# A minibinder against a Bacillales transcriptional regulator

The target is a predicted transcriptional regulator from Bacillales, or possibly one domain of it. Its site is largely helical, with a hydrophobic patch among charged side chains. Every structure and binding outcome here is computed rather than measured.

Target sequence: MVEIKEGSYMHHNLYIARRENNLKQADLAKRLMIHSVTYSRKERGELDFTLKEAFALSKFFGIPVDELFRGGEQNEN

Starting binder, 86 residues: SGPPTKAEKKEIKALHKEIDALVKEVKKLIKKVRLSKRARKRYKYLLELAKRNAKENKEDIDELKAAVAFLKQLISELKKKYAAQQ

Backbone model:
Amino acid sequence: MVEIKEGSYMHHNLYIARRENNLKQADLAKRLMIHSVTYSRKERGELDFTLKEAFALSKFFGIPVDELFRGGEQNEN
Amino acid sequence: SGPPTKAEKKEIKALHKEIDALVKEVKKLIKKVRLSKRARKRYKYLLELAKRNAKENKEDIDELKAAVAFLKQLISELKKKYAAQQ
């Protein structure tokens, strides 16, 4: 059985984008029409975002999905 | 809605204590790890971002949990860099 490690890491770039825009998790939860606790779990990587949710956040922040949902350290030079 | 329960007040206090400890650990690692000027500035900025999150959302358990998770990830990254330099 192949083990897939998804949602093990917080969505680092999503957190940064949200905080740089002075937004609370509740603000984004409202925009996505989900409960704030559910959004919080998704941001921490405990639950997956749906494709619809991911694209909505990407459009809102103006950041491509593959970058916005990339976790951890990037090519920071 | 409503004021925090007794259990929630206890959890809020525990989360702030944890955040304070994690902030101290990040500060220590930033000094300890060999970092470029740009990387050092970036980690200091990210540390301040998490500190402001906790300050602005003092009773929001989910925001405090996000700050904890973010700080733990910064520590993990810095510890990995430190280990690679040994």

Binder helices 2 and 3 cover target Met10, His12, Tyr15 and Ile16 and reach target Arg18, Arg19 and Arg44. Each mutant is made from, and compared with, the reference: the best binder so far.

## The middle and start of helix 3

Predicted binding after Ala66Gly and Ala67Val is stronger. Gly66 gives up alanine's packing against target Tyr15, which position 67 only grazes before and after. Binder Asp62 gains a backbone hydrogen bond to target Gln25, while binder Gln73 loses its bond to target His12. Perhaps the helix seats differently, but neither substitution can be credited alone. This mutant becomes the reference.

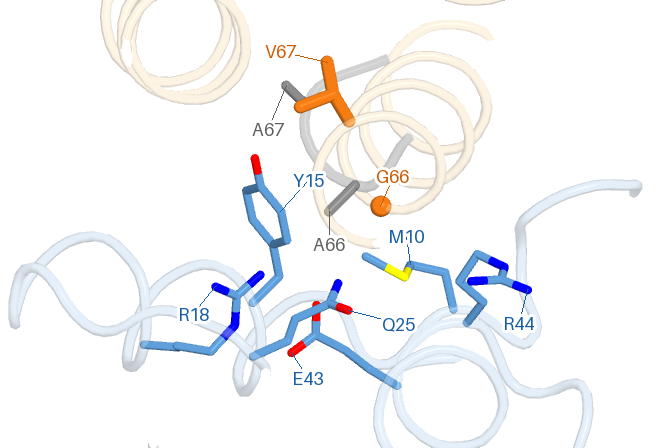
Ala66Gly and Ala67Val near target Met10, Tyr15, Gln25 and Arg44, with old side chains gray, new ones orange and target residues blue. In every panel, a dashed line is a polar contact in that particular model; the text goes by what most predictions agree on, which may be fewer bonds.

Introducing Glu63Asn and Phe70Tyr is expected to lower binding sharply. In the reference, Glu63 forms a salt bridge with target Arg18 and a hydrogen bond to the backbone of target Gln25, while Phe70 fills the hydrophobic patch. The mutant cannot be placed reliably; losing the charge or burying a hydroxyl could be responsible.

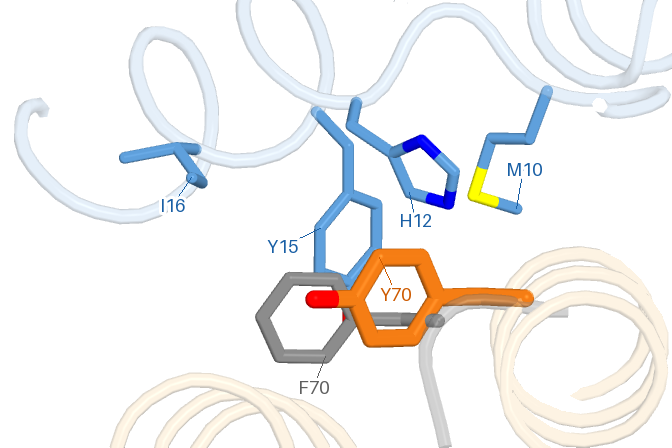
Phe70Tyr among target Met10, His12, Tyr15 and Ile16.

The model suggests that Glu63Gln with Phe70Ile leaves affinity far lower than before. No convincing complex emerges. Glutamine has glutamate's reach without its charge, and branched isoleucine lacks phenylalanine's broad, flat face, so either could be at fault.

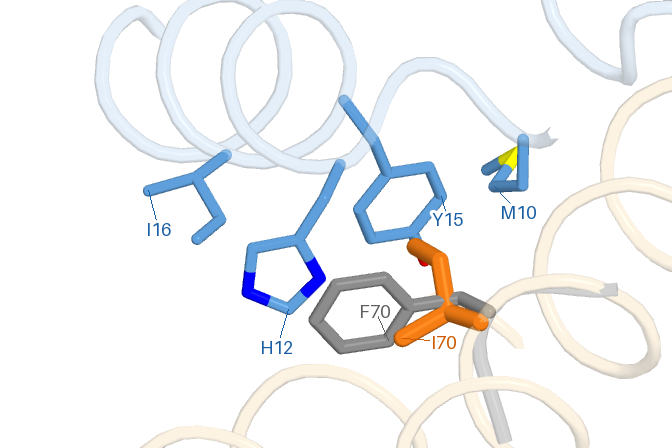
Phe70Ile, overlaid on the reference pose, with target Met10, His12, Tyr15 and Ile16.

## Helix 2 and the hydrophobic patch

If Asn53Glu and Phe70Ile are introduced, the predicted verdict for binding is severe impairment. The binder's placement is uncertain even with its Glu63 intact. That casts suspicion on the missing ring, although Asn53's hydrogen bond to target Tyr15 is also at stake.

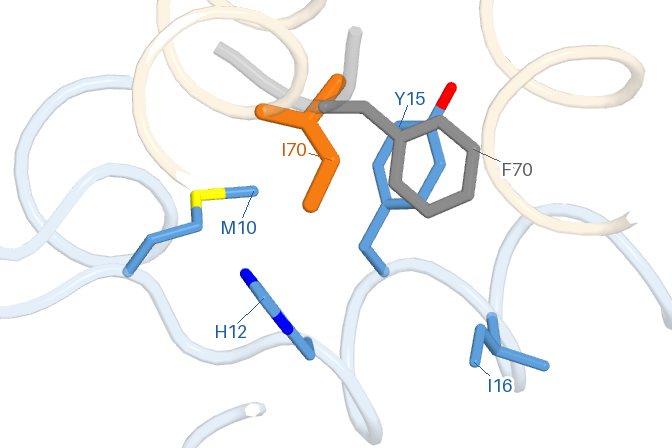
Phe70Ile beside target Met10, His12, Tyr15 and Ile16.

Modelled binding after Leu49Trp and Asn53Asp is much weaker. Leu49 lies against target Ile16 and Arg19, whereas tryptophan meets target Arg19 and Glu20. Asp53 keeps the bond to target Tyr15 and adds a salt bridge to target Arg19, and binder Asn57 gains a hydrogen bond to target Lys24. The bulky indole may fit poorly, but these contacts hardly explain so large a loss.

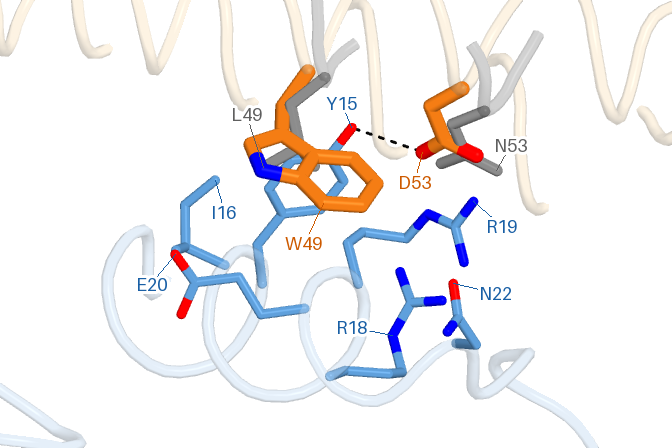
Leu49Trp and Asn53Asp facing target Tyr15, Ile16, Arg19 and Glu20.

Introducing Leu49Gln and Ala69Met is predicted to leave binding essentially intact. Gln49 still rests on target Ile16 but lets go of target Arg19. Met69 touches target Met10 and Arg44, as alanine does, and binder Gln73 gains a hydrogen bond to that Met10's backbone. Position 69 apparently has room to spare, but neither substitution is kept.

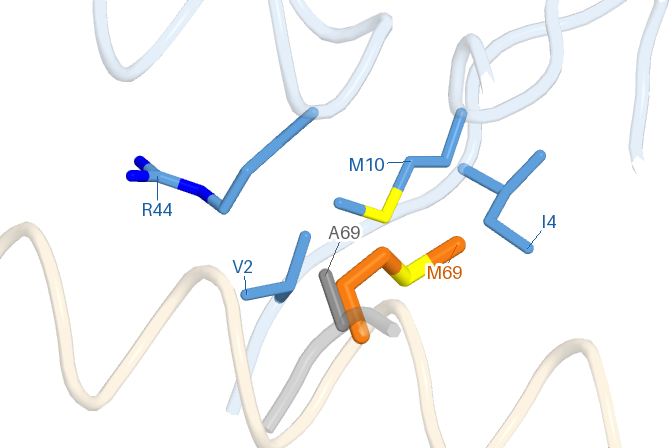
Ala69Met near target Val2, Ile4, Met10 and Arg44.

## Along helix 3, between target His12 and Arg18

The model suggests that Arg52Lys with Gln73Tyr leaves affinity far higher than before. Gln73 only skims the surface around target His12, whereas tyrosine lies against that histidine and hydrogen-bonds to it. A rigid ring with a polar tip plausibly suits an imidazole partner. Position 52 goes from no lasting contact to brushing target Asn22, so tyrosine is the likelier contributor. Both enter the reference.

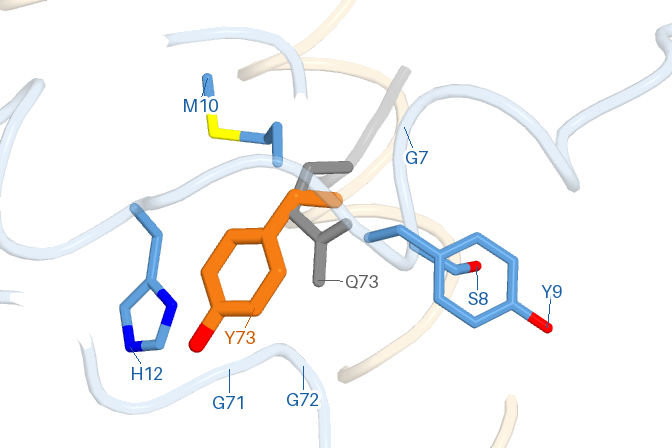
Gln73Tyr beside target Gly7, Met10, His12 and Gly72.

With Glu63Tyr and Lys65Glu, the computed verdict is severely impaired binding. Reversing the charge at 65 ought to relieve repulsion from target Arg44, yet no dependable arrangement appears. Losing the carboxylate opposite target Arg18 probably outweighs any benefit.

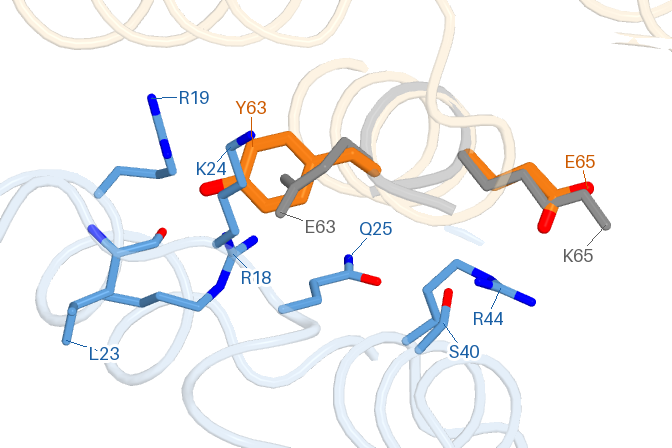
Glu63Tyr and Lys65Glu, overlaid on the reference pose, near target Arg18, Gln25 and Arg44.

Binding after Leu46Arg and Glu63Pro is predicted to be far weaker. The binder finds no well-defined position. Arginine puts charge where leucine covers target Ile16, while proline removes the salt bridge to target Arg18 and may distort helix 3.

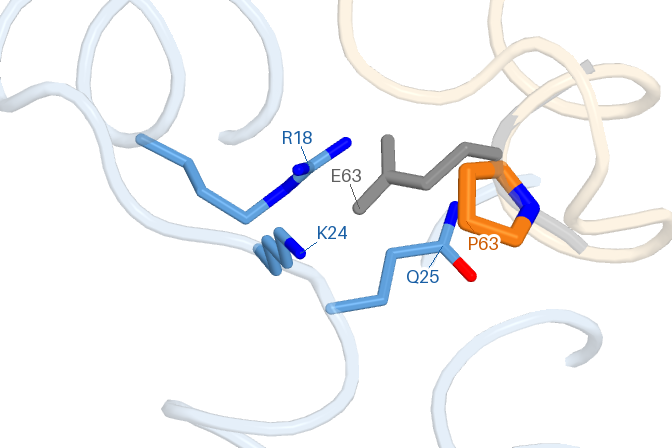
Glu63Pro, superposed on the reference pose, with target Arg18, Lys24 and Gln25.

Introducing Glu63Gln and Tyr73Arg is expected to lower binding greatly. The pair removes both the acid facing target Arg18 and the ring against target His12. Either loss could matter, and the complex is too uncertain to read new contacts from.

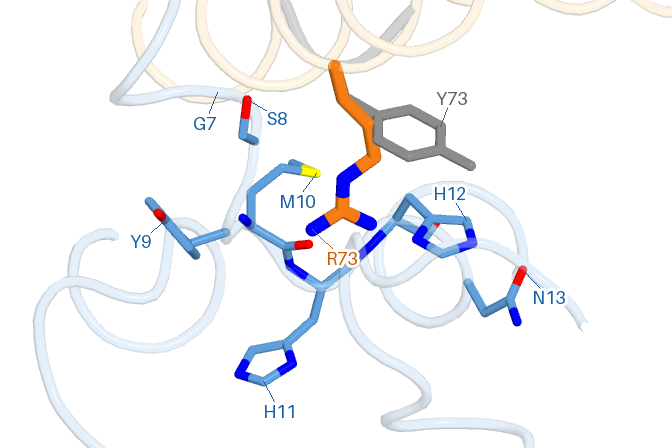
Tyr73Arg, overlaid on the reference pose, near target Gly7, Met10 and His12.

The model suggests that Arg42Tyr with Tyr73Gln leaves affinity lower than before. Position 42 stays peripheral, with only glancing contact to target Ile16. Gln73 lies against target Met10 and His12 but lacks tyrosine's hydrogen bond, and the binder shifts. This supports a role for Tyr73 without isolating it.

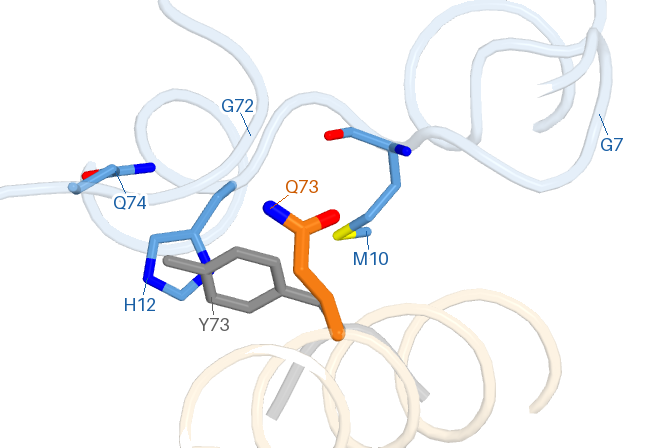
Tyr73Gln among target Gly7, Met10, His12 and Gly72.

If Leu22Phe and Glu63Asp are introduced, the prediction is little change in binding. Position 22, on helix 1, makes no persistent target contact either way. The shorter Asp63 loses packing against target Gln25 but holds its backbone and the salt bridge to target Arg18, while binder Asp62 adds hydrogen bonds to target Ser36 and Ser40. Charge seems to matter more than length. The reference stands.

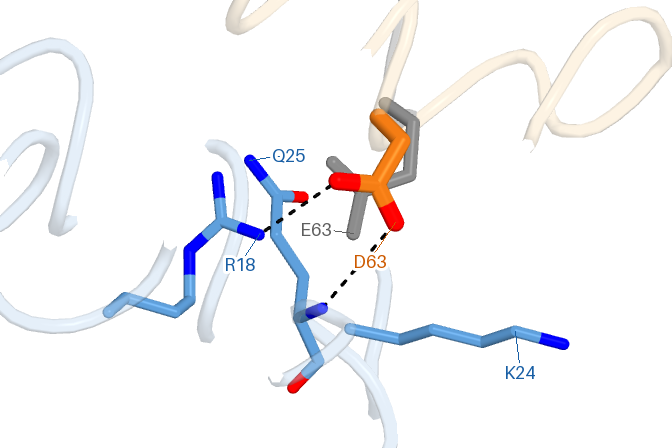
Glu63Asp facing target Arg18, Lys24 and Gln25.

Computed binding after Arg42Tyr and Glu63Asn is much weaker. No trustworthy complex results. Arg42 only brushes target Ile16 and Glu20, so suspicion falls on asparagine, which is about aspartate's size but cannot form a salt bridge with target Arg18.

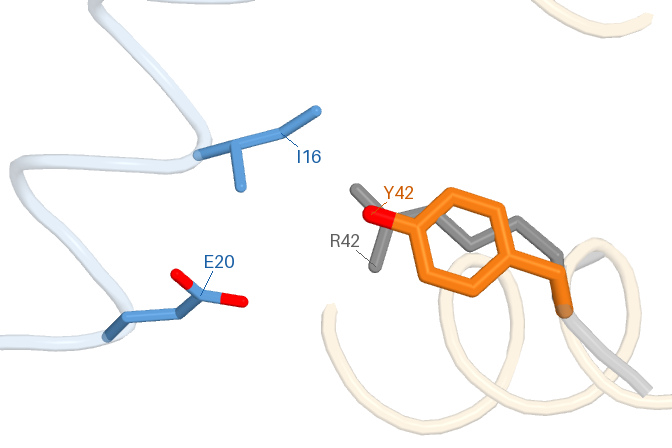
Arg42Tyr, superposed on the reference pose, near target Ile16 and Glu20.

Introducing Glu63Asp and Ala69Ser is predicted to lower binding. Asp63 retains the salt bridge and hydrogen bond, and Ser69 still meets target Met10 and Arg44. Since aspartate is tolerated alongside Leu22Phe, serine is the likelier cost, perhaps because it favors helices less and sets a hydroxyl beside methionine.

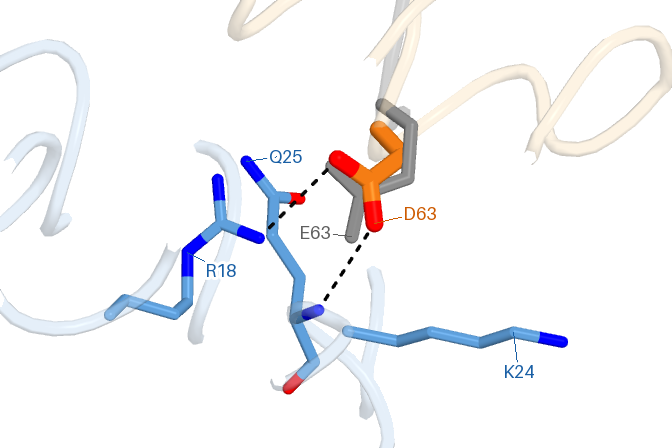
Glu63Asp beside target Arg18, Lys24 and Gln25.

## Around target Tyr15

The model suggests that Leu49Ile with Gly66Ala leaves affinity about where it was. Ile49 keeps target Arg19 but loses target Ile16. Ala66 regains target Tyr15, while binder Asp62 loses its backbone bond to target Gln25 and its packing against target Val37. These effects may offset one another, and glycine looks dispensable, though it stays in the reference.

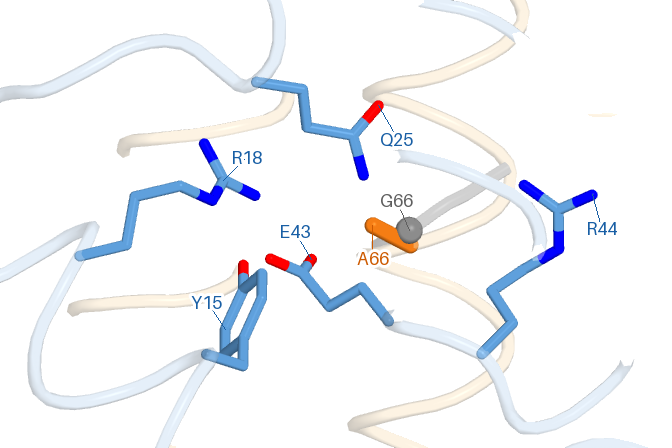
Gly66Ala near target Tyr15, Gln25 and Arg44.

With Ala50Leu and Lys80Tyr, the modelled verdict for binding is no real change. Both firm up fleeting contacts, Leu50 with target Tyr15 and Tyr80 around target Glu73 and Gln74, but binder Leu49 comes off target Ile16. The added bulk brings no evident net gain and is not carried forward.

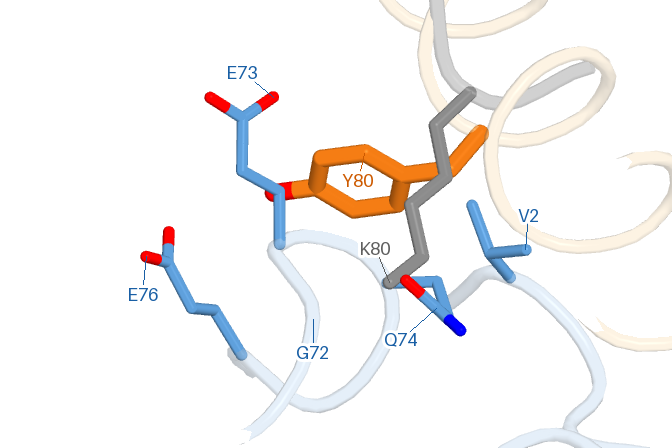
Lys80Tyr beside target Gly72, Glu73 and Gln74.

Predicted binding after Ala50Leu and Ala69Glu is weaker. Leu50 behaves as before, which points toward position 69. Glutamate touches target Arg44 without forming a salt bridge and loses target Met10. The hydrogen bonds from binder Asp62 and Tyr73 to target Gln25 and His12 also disappear. As with serine, polarity seems ill-suited here.

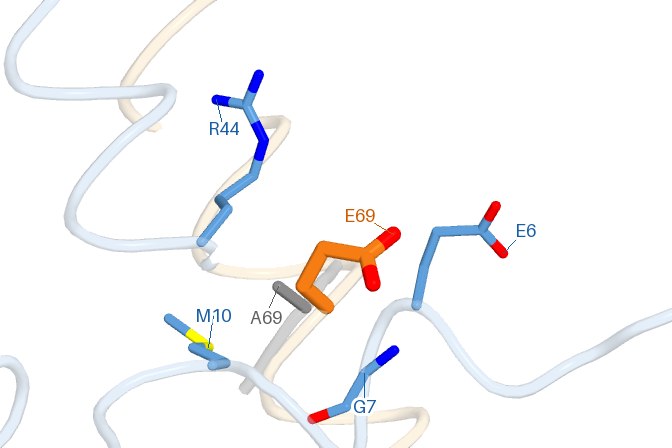
Ala69Glu among target Glu6, Gly7, Met10 and Arg44.

## The charged rim

Introducing Tyr45His and Glu63Asp is expected to leave binding largely intact. His45 preserves the hydrogen bond to target Glu20, though not tyrosine's packing, and Asp63 keeps glutamate's contacts. Binder Lys52 gains a hydrogen bond to target Asn22, and binder Leu49 trades target Ile16 for Glu20. Preserving the polar pairings appears sufficient, and the reference is unchanged.

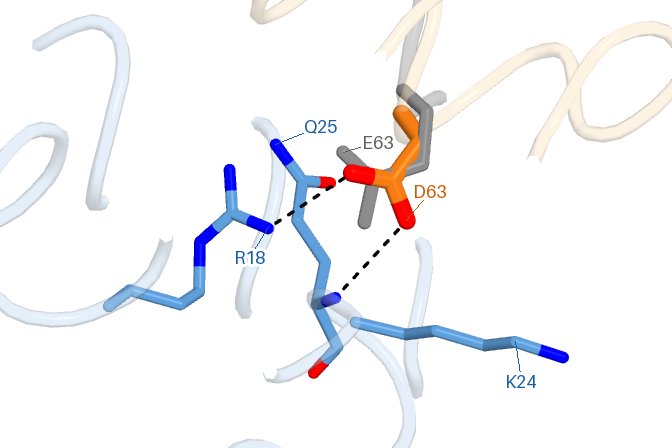
Glu63Asp with target Arg18, Lys24 and Gln25.

The model suggests that Leu49Asn with Asn57Asp leaves affinity roughly where it was. Asn49 withdraws from target Ile16 and Arg19, while Asp57, in a binder loop, turns faint contacts with target Arg19 and Lys24 into salt bridges. Binder Asn53 and Glu63 also gain polar bonds to that arginine. These may compensate for the lost packing, but neither substitution is kept.

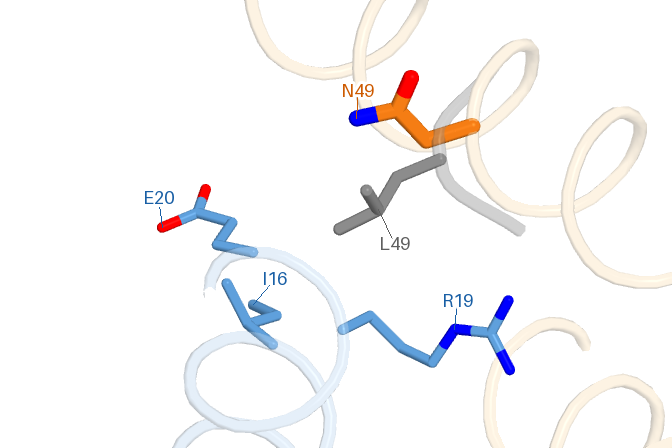
Leu49Asn near target Ile16, Arg19 and Glu20.

## The whole interface

The best design carries Arg52Lys, Ala66Gly, Ala67Val and Gln73Tyr. It is predicted to bind far better than the start, with a confidently modelled interface.

Its sequence: SGPPTKAEKKEIKALHKEIDALVKEVKKLIKKVRLSKRARKRYKYLLELAKKNAKENKEDIDELKGVVAFLKYLISELKKKYAAQQ

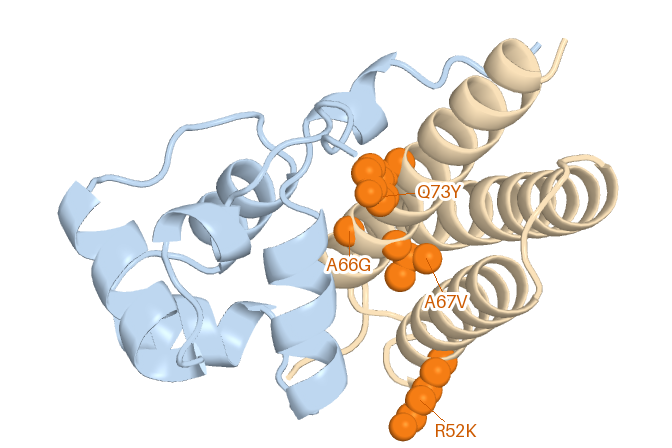
The whole final complex, with the target pale blue, the binder pale orange and side chains that differ from the start as orange spheres.

The predictions favor a binder anchored by helix 3, although paired substitutions make each assignment an inference. Position 63 needs an acid, glutamate or aspartate, opposite target Arg18. Phenylalanine suits position 70 on the hydrophobic patch, and tyrosine suits 73 against target His12. Position 69 prefers nonpolar alanine or methionine beside target Met10, and 66 accepts glycine or alanine.

On helix 2, the favored design has a hydrogen-bonding ring at 45 for target Glu20, Leu46 against target Ile16, Asn53 bonded to target Tyr15, and Glu56 paired with target Arg19. Position 49 tolerates several medium-sized side chains. The predictions argue against losing the charge at 63, replacing the rings at 70 or 73, putting serine or glutamate at 69, or combining tryptophan at 49 with aspartate at 53.